Q: A tryptophan on one of the target's strands lies in the site this nanobody faces. What are the two proteins?

A: The target is the 4-fold beta flower protein from the Burkholderia cepacia complex, or possibly one domain of it, and the binder is a single antibody domain. All structures here are modeled, so every effect on binding is a prediction, not a measurement.

Q: Take these sequences, numbered straight along each chain with no antibody scheme.

Target: MLALYQKNGAVYAWLDETSGRILDLRGKNLAFVDGDSVYGWNGRHIGWWQDGHIRDQNGAVAMFTDAASNLGVVAPVKAVRPVQPIKSIAPIRPVKSVKPIRPVRQLSWAAKMPF

Starting binder: QVQLVESGGGLVQPGGSLRLSCAASGSDFRRANMGWYRQAPGKQRELVAHISRLGTIKYADSVKGRFTISRDNAKNTVYLQMNSLKPEDTAVYYCNEERALDGDRYYDTDEIYTSWGQGTQVTVSS

Folding the sequences together gives this model.
């Protein structure tokens, strides 16, 4: 799985690129990626995936991967990756909410994690 | 039924270039991971380049800086631009598709469906 780093450089979550699932450090389901969008398991649109990173609904950077580009912020020193967890069983995919208008990209870190 | 059709192979001199294409049909291409693999005679099939459904790219060390993978989701096509070709690049090149079975449904997304093209020959010689 691909590590999702937060502003302080610690791994916040894991991204399974085959399923699009985002999992916490214990392997519990947090969210999922579908195309350019991030959804909660309640179907709510909660963020954006682009250029190897996740932005919040304001267009600010929430998390980034090793493949990230176009962050517009200074990336931290990455912490040592924890051991990847055993993935929990995939939840039933919800009906997704209507996708909002993509925000203008911000040159800032998100004030809080979108999930 | 997924179908993968490679094109663009051929004979080229060392230092030359080729662009491979793989057209996919019968699948939701936007949710598929795509890859190029190659197999030379007497060798095991090896990964050349991989591009995930999320746009994340990985290369074999032997091709970094010379090969570029890209995808066009509007055309359901993955490309491999091969520059500075060497005789050791001679192989049959295979397009590969990986996707989770029914990724938008309640099925287990850890089940992976894999499809292969029939391959295209690339020969690099004087």
């Amino acid at each position: 799985m691909l590590a999702l780093y937060q502003k302080n450089g610690a791994v916040y979550a894991w991204l399974d690129e085959t399923s699009g699932r985002i999992l916490d450090l214990r392997g519990k389901n947090l969210a999922f990626v579908d195309g350019d969008s991030v959804y909660g398991w309640n179907g709510r649109h909660i963020g954006w995936w682009q250029d190897g990173h996740i932005r919040d609904q304001n267009g600010a950077v929430a998390m980034f991967t090793d493949a990230a580009s176009n962050l517009g912020v200074v990336a931290p020193v990455k912490a040592v990756r924890p051991v990847q967890p055993i993935k929990s069983i995939a939840p039933i995919r919800p009906v997704k909410s209507v996708k909002p208008i993509r925000p203008v990209r911000q040159l800032s870190w998100a004030a809080k994690m979108p999930f | 039924q997924v179908q993968l059709v490679e094109s663009g192979g051929g004979l080229v001199q060392p230092g030359g270039s080729l662009r491979l294409s793989c057209a996919a049909s019968g699948s939701d291409f936007r949710r598929a991971n795509m890859g190029w693999y190659r197999q030379a005679p007497g060798k095991q099939r090896e990964l050349v380049a991989h591009i995930s459904r999320l746009g994340t790219i990985k290369y074999a060390d032997s091709v970094k800086g010379r090969f570029t993978i890209s995808r066009d989701n509007a055309k359901n096509t993955v490309y491999l631009q091969m520059n500075s070709l060497k005789p050791e690049d001679t192989a049959v090149y295979y397009c590969n598709e990986e996707r989770a079975l029914d990724g938008d449904r309640y099925y287990d997304t850890d089940e992976i469906y894999t499809s292969w093209g029939q391959g295209t020959q690339v020969t690099v010689s004087s």

How do they meet?

A: The binder's CDR2 lies against the target's Leu15, Glu17, Val33 and that tryptophan, Trp49. CDR1 forms a salt bridge with target Asp34, and CDR3 with target Arg21 and Lys87. Each step changes the template, meaning the best binder so far, and is compared with it.

Q: What does N33T do? In CDR1, Asn33 only grazes the target's Glu17 and Thr18.

A: Predicted affinity is about the same, so the template stays. Thr33 makes no lasting contact. Elsewhere, binder Asp102 gains a salt bridge with target Arg93 while binder Ser52 loses its hold on Glu17, and these effects may cancel.

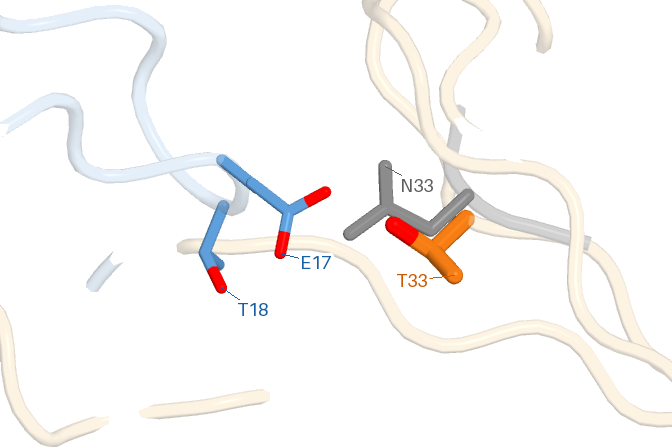
N33T beside target Glu17 and Thr18, with the old side chain gray, the new one orange and target residues blue. These views use one predicted model apiece and draw its polar contacts as dashes; the text follows the consensus of the predictions, so the two can differ.

Q: R99E reverses a charge in CDR3, where Arg99 brushes target Thr18. What follows?

A: Predicted affinity decreases, and the change is dropped. The variant has no reliable binding pose. So faint a contact cannot explain that, but the arginine may support the loop or suit the acidic residues nearby on the target.

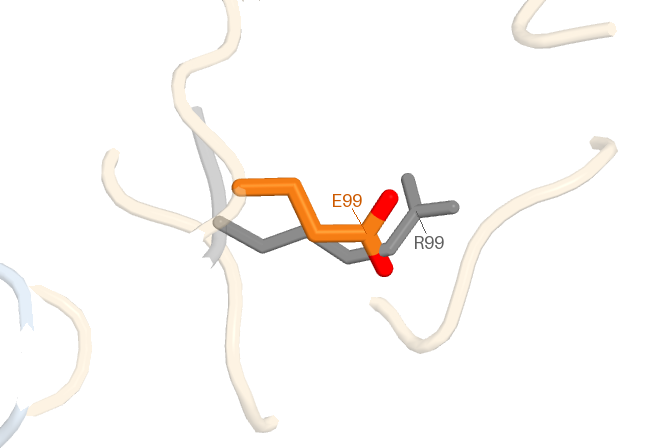
R99E, with no target residue close enough to draw.

Q: What about R31F with D104T? Arg31 forms the salt bridge to target Asp34, though it also sits near the positive Lys96. Asp104, in CDR3, skims target Arg93.

A: Predicted affinity is essentially unchanged, and neither is kept. Phe31 just reaches target Thr18, and Thr104 has no steady partner. Perhaps repulsion from Lys96 was offsetting the salt bridge, although the paired changes leave that uncertain.

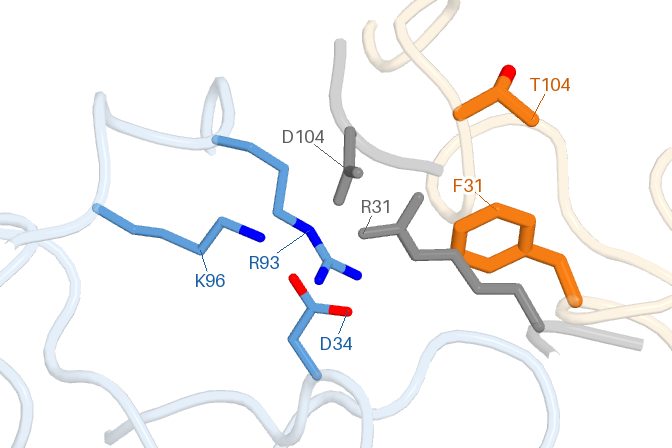
R31F and D104T with target Asp34, Arg93 and Lys96.

Q: Next come S52D and T109N. Ser52 in CDR2 hydrogen-bonds to target Glu17 and rests against it, while Thr109 in CDR3 lightly touches target Ala90.

A: The pair comes out behind in the prediction and is discarded. No dependable pose emerges. An aspartate would replace a hydrogen-bond donor with a negative charge beside a glutamate, a plausible cause, but the two changes are not separated.

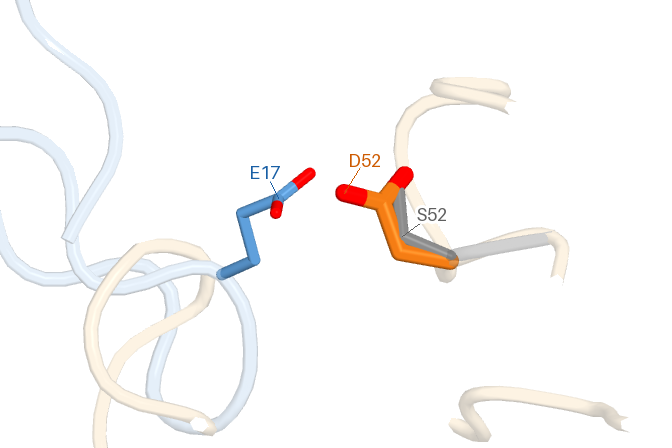
S52D near target Glu17, with the variant laid onto the earlier design's pose.

Q: And R31K with G103K? Arg31 again starts paired with target Asp34, and Gly103 in CDR3 sits at the fringe of target Arg93.

A: The prediction puts this variant level with the template, which stays. Lys31 only grazes target Thr18, and Lys103 finds no regular contact. Keeping a positive charge does not preserve the salt bridge here, and again the bridge seems dispensable.

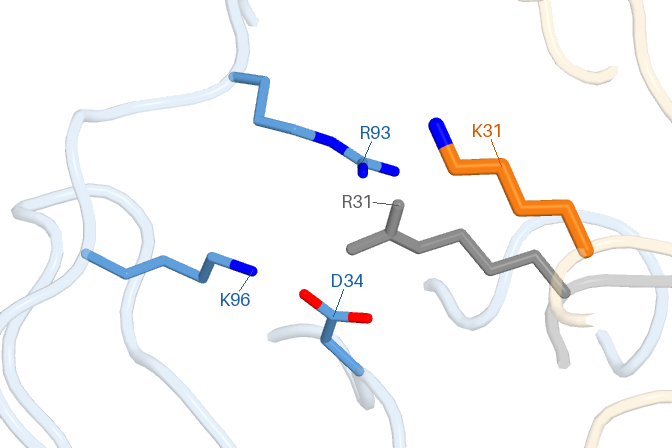
R31K with target Asp34, Arg93 and Lys96.

Q: How does R99D fare, replacing the arginine that brushes target Thr18?

A: It is expected to reduce affinity and is not kept. As with glutamate, the pose becomes uncertain. Both acids fare poorly, so side-chain length is probably not the issue, but losing arginine and gaining negative charge cannot be told apart.

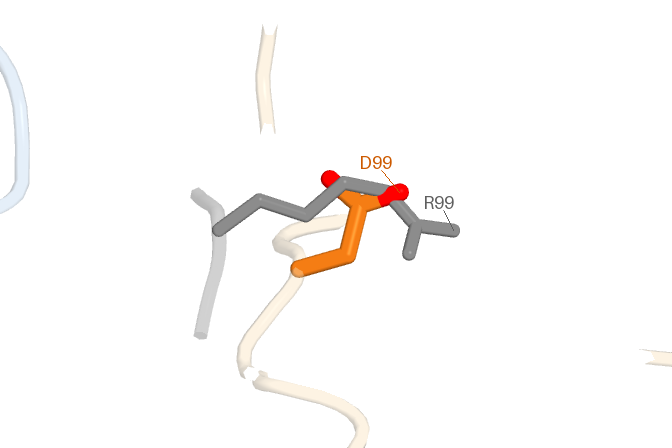
R99D, with no target residue within drawing range.

Q: I112S shrinks a CDR3 residue that packs against target Thr18. What happens?

A: Predicted affinity is lower, so Ile112 stays. The variant lacks a convincing pose. Threonine offers a methyl group for nonpolar packing, and serine is probably too short and polar to cover it.

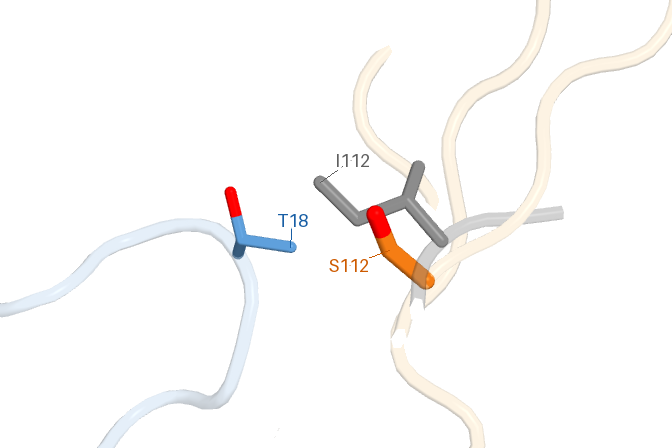
I112S beside target Thr18.

Q: What of R53S? In CDR2, Arg53 hydrogen-bonds to the target backbone at Thr18, Ser19 and Val33.

A: This comes out behind in the prediction, and Arg53 remains. No trustworthy pose is left to inspect. Arginine's long side chain can donate hydrogen bonds to several backbone carbonyls at once, a span serine is unlikely to match.

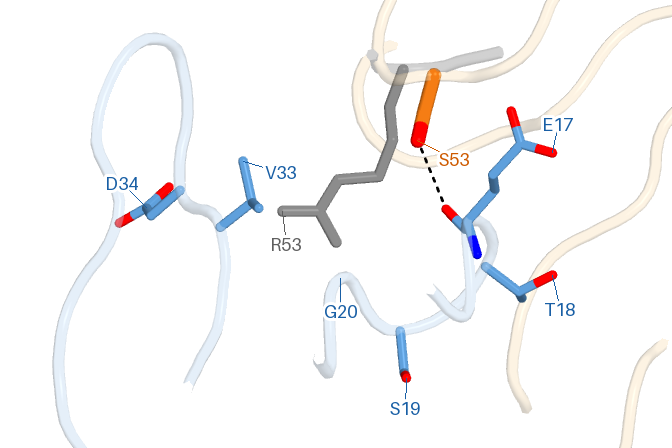
R53S with target Glu17, Thr18, Ser19, Gly20, Val33 and Asp34.

Q: T56V swaps a hydroxyl for a methyl in CDR2. Thr56 hydrogen-bonds to target Glu17 and leans on it. What is the effect?

A: Predicted affinity increases, and this becomes the template. Val56 gives up the hydrogen bond but still packs on Glu17, now joined by target Leu2 and Ala67. These nonpolar neighbors seem to suit a greasy side chain of the same shape, and the extra packing probably outweighs the lost bond.

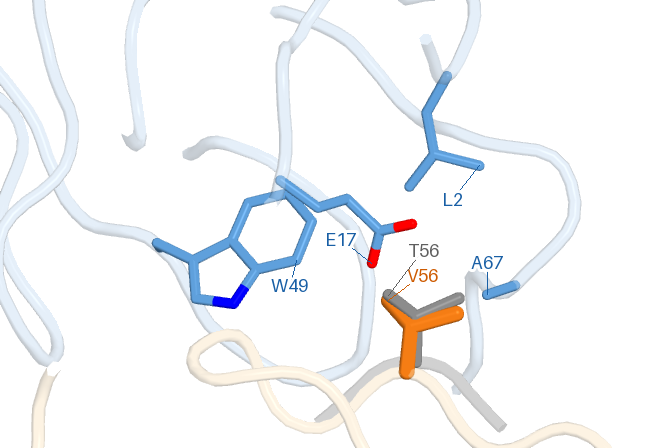
T56V among target Leu2, Glu17, Trp49 and Ala67.

Q: Now R31Y with D108Y. Arg31 lies between target Asp34 and Lys96, and Asp108 in CDR3 packs on target Ala90.

A: Together they are expected to enhance affinity, and both enter the template. Tyr31 hydrogen-bonds to Asp34 and packs against it, while Tyr108 rests on target Ser19. Tyrosine may keep a polar link to Asp34 without placing a positive charge near Lys96, using a hydroxyl that phenylalanine lacks. Still, neither change can take the credit alone.

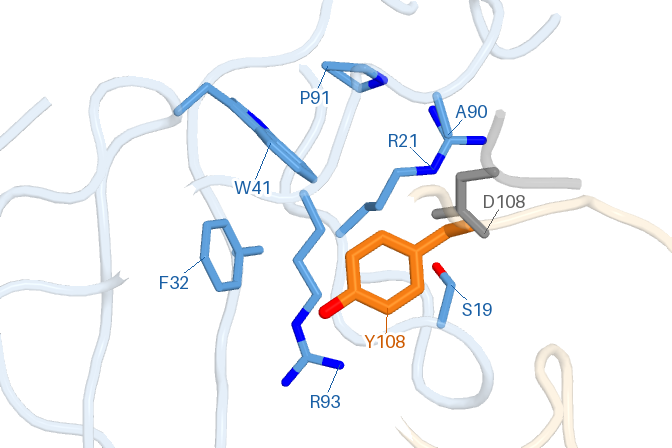
D108Y with target Ser19, Arg21, Phe32, Trp41, Ala90, Pro91 and Arg93.

Q: What does L54R do? Leu54 in CDR2 nestles against target Leu15, Glu17, Val33 and Trp49, and its backbone hydrogen-bonds to Trp49.

A: Predicted affinity decreases sharply, and leucine stays. The variant has no credible pose. Although Glu17 might seem to invite arginine, the patch is mostly hydrophobic, and burying a long, charged side chain there is probably costly.

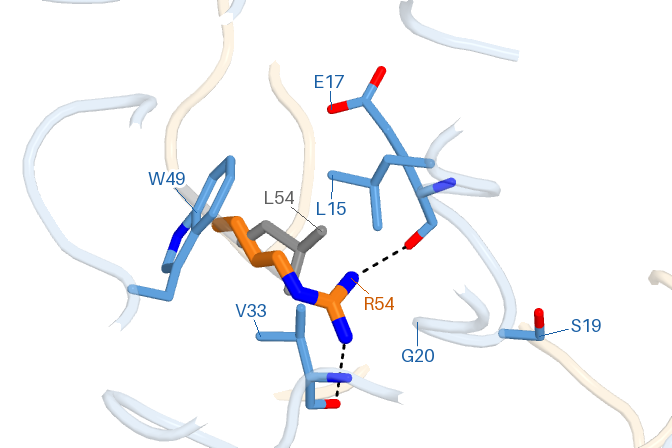
L54R with target Leu15, Glu17, Ser19, Gly20, Val33 and Trp49.

Q: Consider N33F with Y106N. In this template Asn33 hydrogen-bonds to target Thr18, and Tyr106 in CDR3 glances off target Pro91 and Ile92.

A: Predicted affinity is much lower, so both are set aside. The pose is too uncertain to read. Phenylalanine cannot make asparagine's side-chain hydrogen bond and may crowd Thr18, while losing the tyrosine may unsettle CDR3. Either could be responsible.

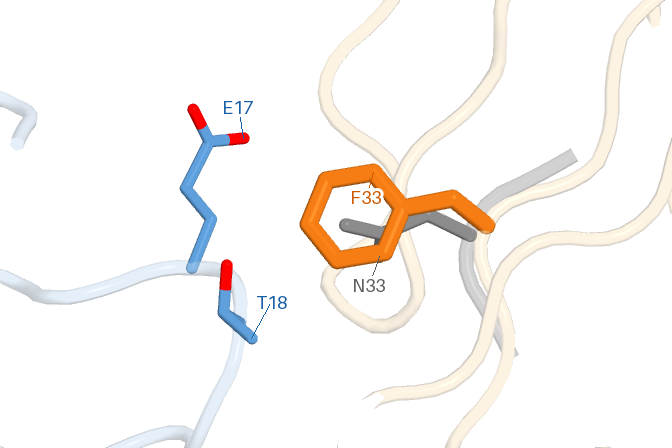
N33F near target Glu17 and Thr18.

Q: And Y31S with G103E? Tyr31 bonds to and packs on target Asp34, while Gly103 hardly reaches target Arg93.

A: The pair comes out far behind in the prediction, leaving the template as it is. Neither new residue holds a steady contact, so Glu103 forms no lasting salt bridge with Arg93. Serine is probably too short to reach Asp34, though replacing a flexible glycine could also contribute.

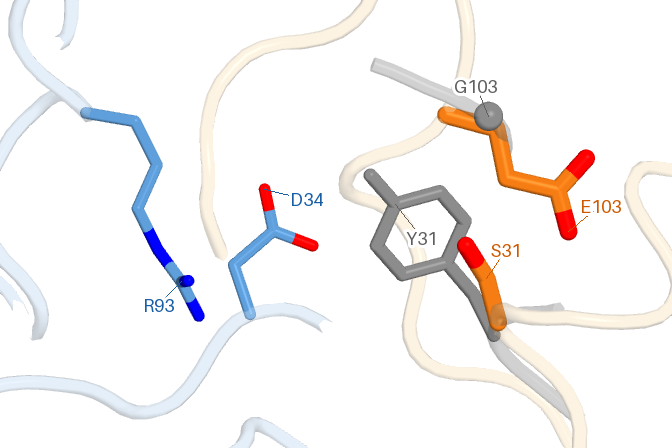
Y31S and G103E with target Asp34 and Arg93.

Q: T109K alters a CDR3 residue that now has no steady target contact. What comes of it?

A: Predicted affinity increases greatly, and the variant becomes the template. Lys109 has no steady contact either, but the pose shifts. Binder Leu101 now packs on target Arg93, the backbone of binder Asp104 hydrogen-bonds to that arginine, and binder Tyr106 bonds to the backbone of target Ser19.

Binder Asp110 loses its salt bridge with target Lys87 but escapes the like charge of target Asp16, and binder Arg53 lets go of the Thr18 backbone. The lysine appears to act indirectly, perhaps by favoring another arrangement of CDR3. The contacts do not show how.

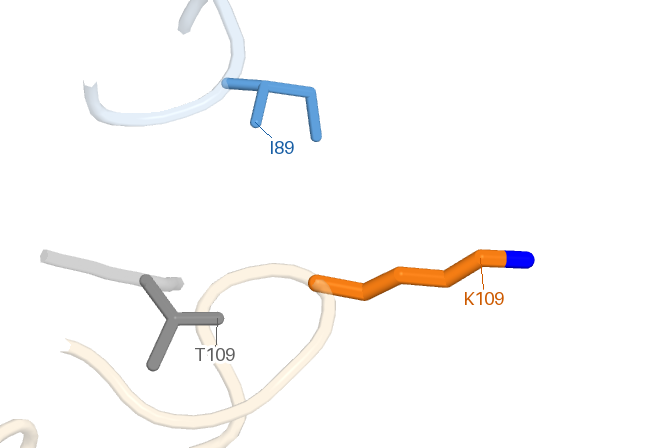
T109K near target Ile89, with the old binder laid onto the new pose.

Q: What about D104N? Asp104 bonds to target Arg93 through its backbone.

A: It is expected to reduce affinity greatly, and Asp104 is retained. Asn104 makes no stable contact, and binder Tyr106 loses its contacts with target Ser19 and Arg21. Asparagine has the same backbone, so the negative charge may be what positions the loop or draws it toward Arg93.

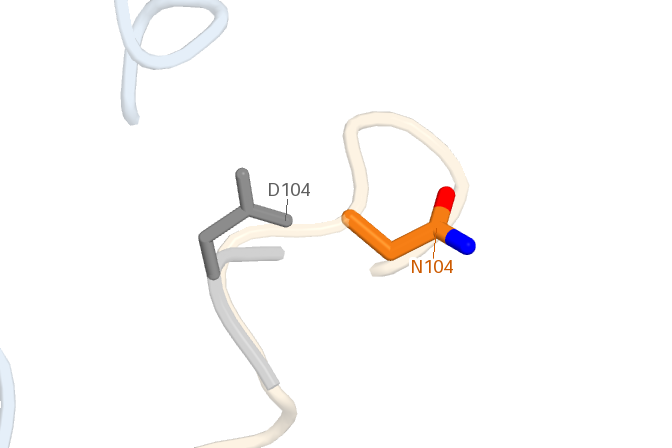
D104N, with the old binder laid onto the new pose and no target residue near enough to draw.

Q: L101Y puts a ring where Leu101 in CDR3 packs on target Arg93. How does it compare?

A: Predicted affinity is far lower, so the template stands. Tyr101 has no persistent contact, binder Asp104 releases Arg93, and binder Tyr106 releases target Ser19. Tyrosine can stack on arginine, but here it may be too bulky for the loop's arrangement.

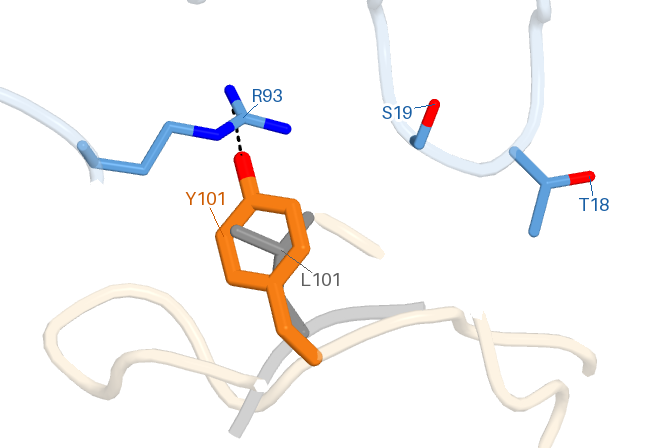
L101Y with target Thr18, Ser19 and Arg93.

Q: And Y106H? Tyr106 now hydrogen-bonds to the backbone of target Ser19 and packs against Ser19, Arg21, Trp41, Ala90 and Arg93.

A: It comes out far behind in the prediction and is dropped. His106 keeps no steady contact, binder Leu101 and Asp104 lose Arg93, and binder Asp110 loses its bond to the Ala90 backbone. The smaller ring probably cannot both fill the space and reach Ser19. These CDR3 contacts seem to depend on one another.

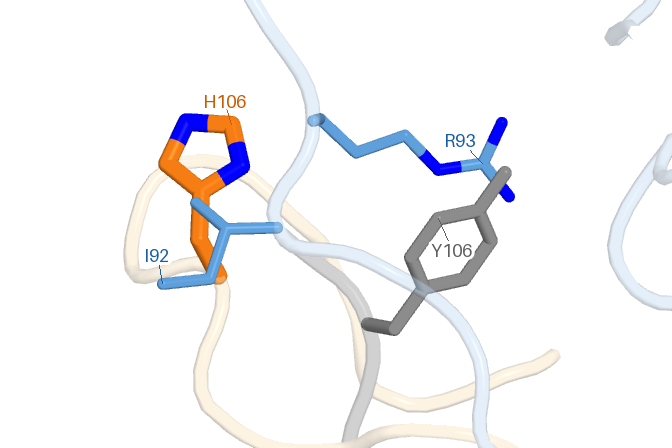
Y106H near target Ile92 and Arg93, with the old binder laid onto the new pose.

Q: Which design is best overall?

A: The one carrying R31Y, T56V, D108Y and T109K. Its predicted affinity is far higher than the starting binder's, and its modeled interface is well defined.

Final binder: QVQLVESGGGLVQPGGSLRLSCAASGSDFRYANMGWYRQAPGKQRELVAHISRLGVIKYADSVKGRFTISRDNAKNTVYLQMNSLKPEDTAVYYCNEERALDGDRYYYKDEIYTSWGQGTQVTVSS

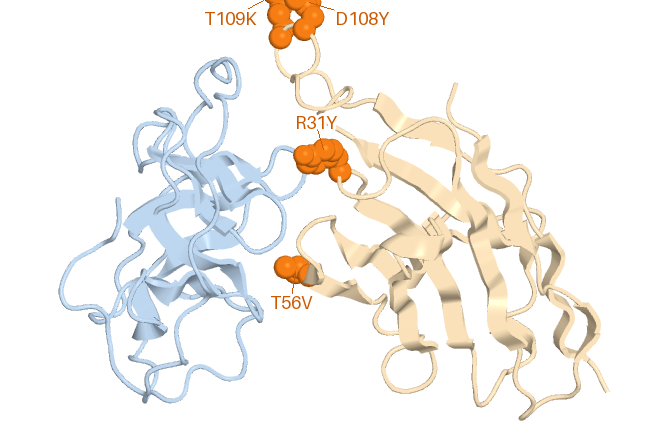
The final complex, with the target pale blue, the binder pale orange and side chains that differ from the start as orange spheres.

Q: So what does this target want from a binder?

A: In CDR2, the predictions favor nonpolar side chains around the target's Trp49: leucine at 54 and a compact valine at 56. Beside them, binder Ser52 donates a hydrogen bond to target Glu17, and Arg53 reaches the target backbone. In CDR1 they favor Tyr31, which bonds to target Asp34 and Arg93, and Asn33, which bonds to Thr18, though the support for both comes from paired changes.

In CDR3 they favor Tyr106 in the space by target Trp41, Leu101 and an acidic Asp104 at target Arg93, and a hydrophobic Ile112 on Thr18. Binder Asp110 supplies a salt bridge to target Arg21. Lys109 is favored despite having no steady contact, while Tyr108's own contribution is unresolved.

The predictions argue against arginine at binder position 54, acids at 99 and possibly 52, and serine at 53 or 112. Once CDR3 lies against Arg93, they also disfavor a bulkier residue at 101, a neutral amide at 104 and a smaller ring at 106.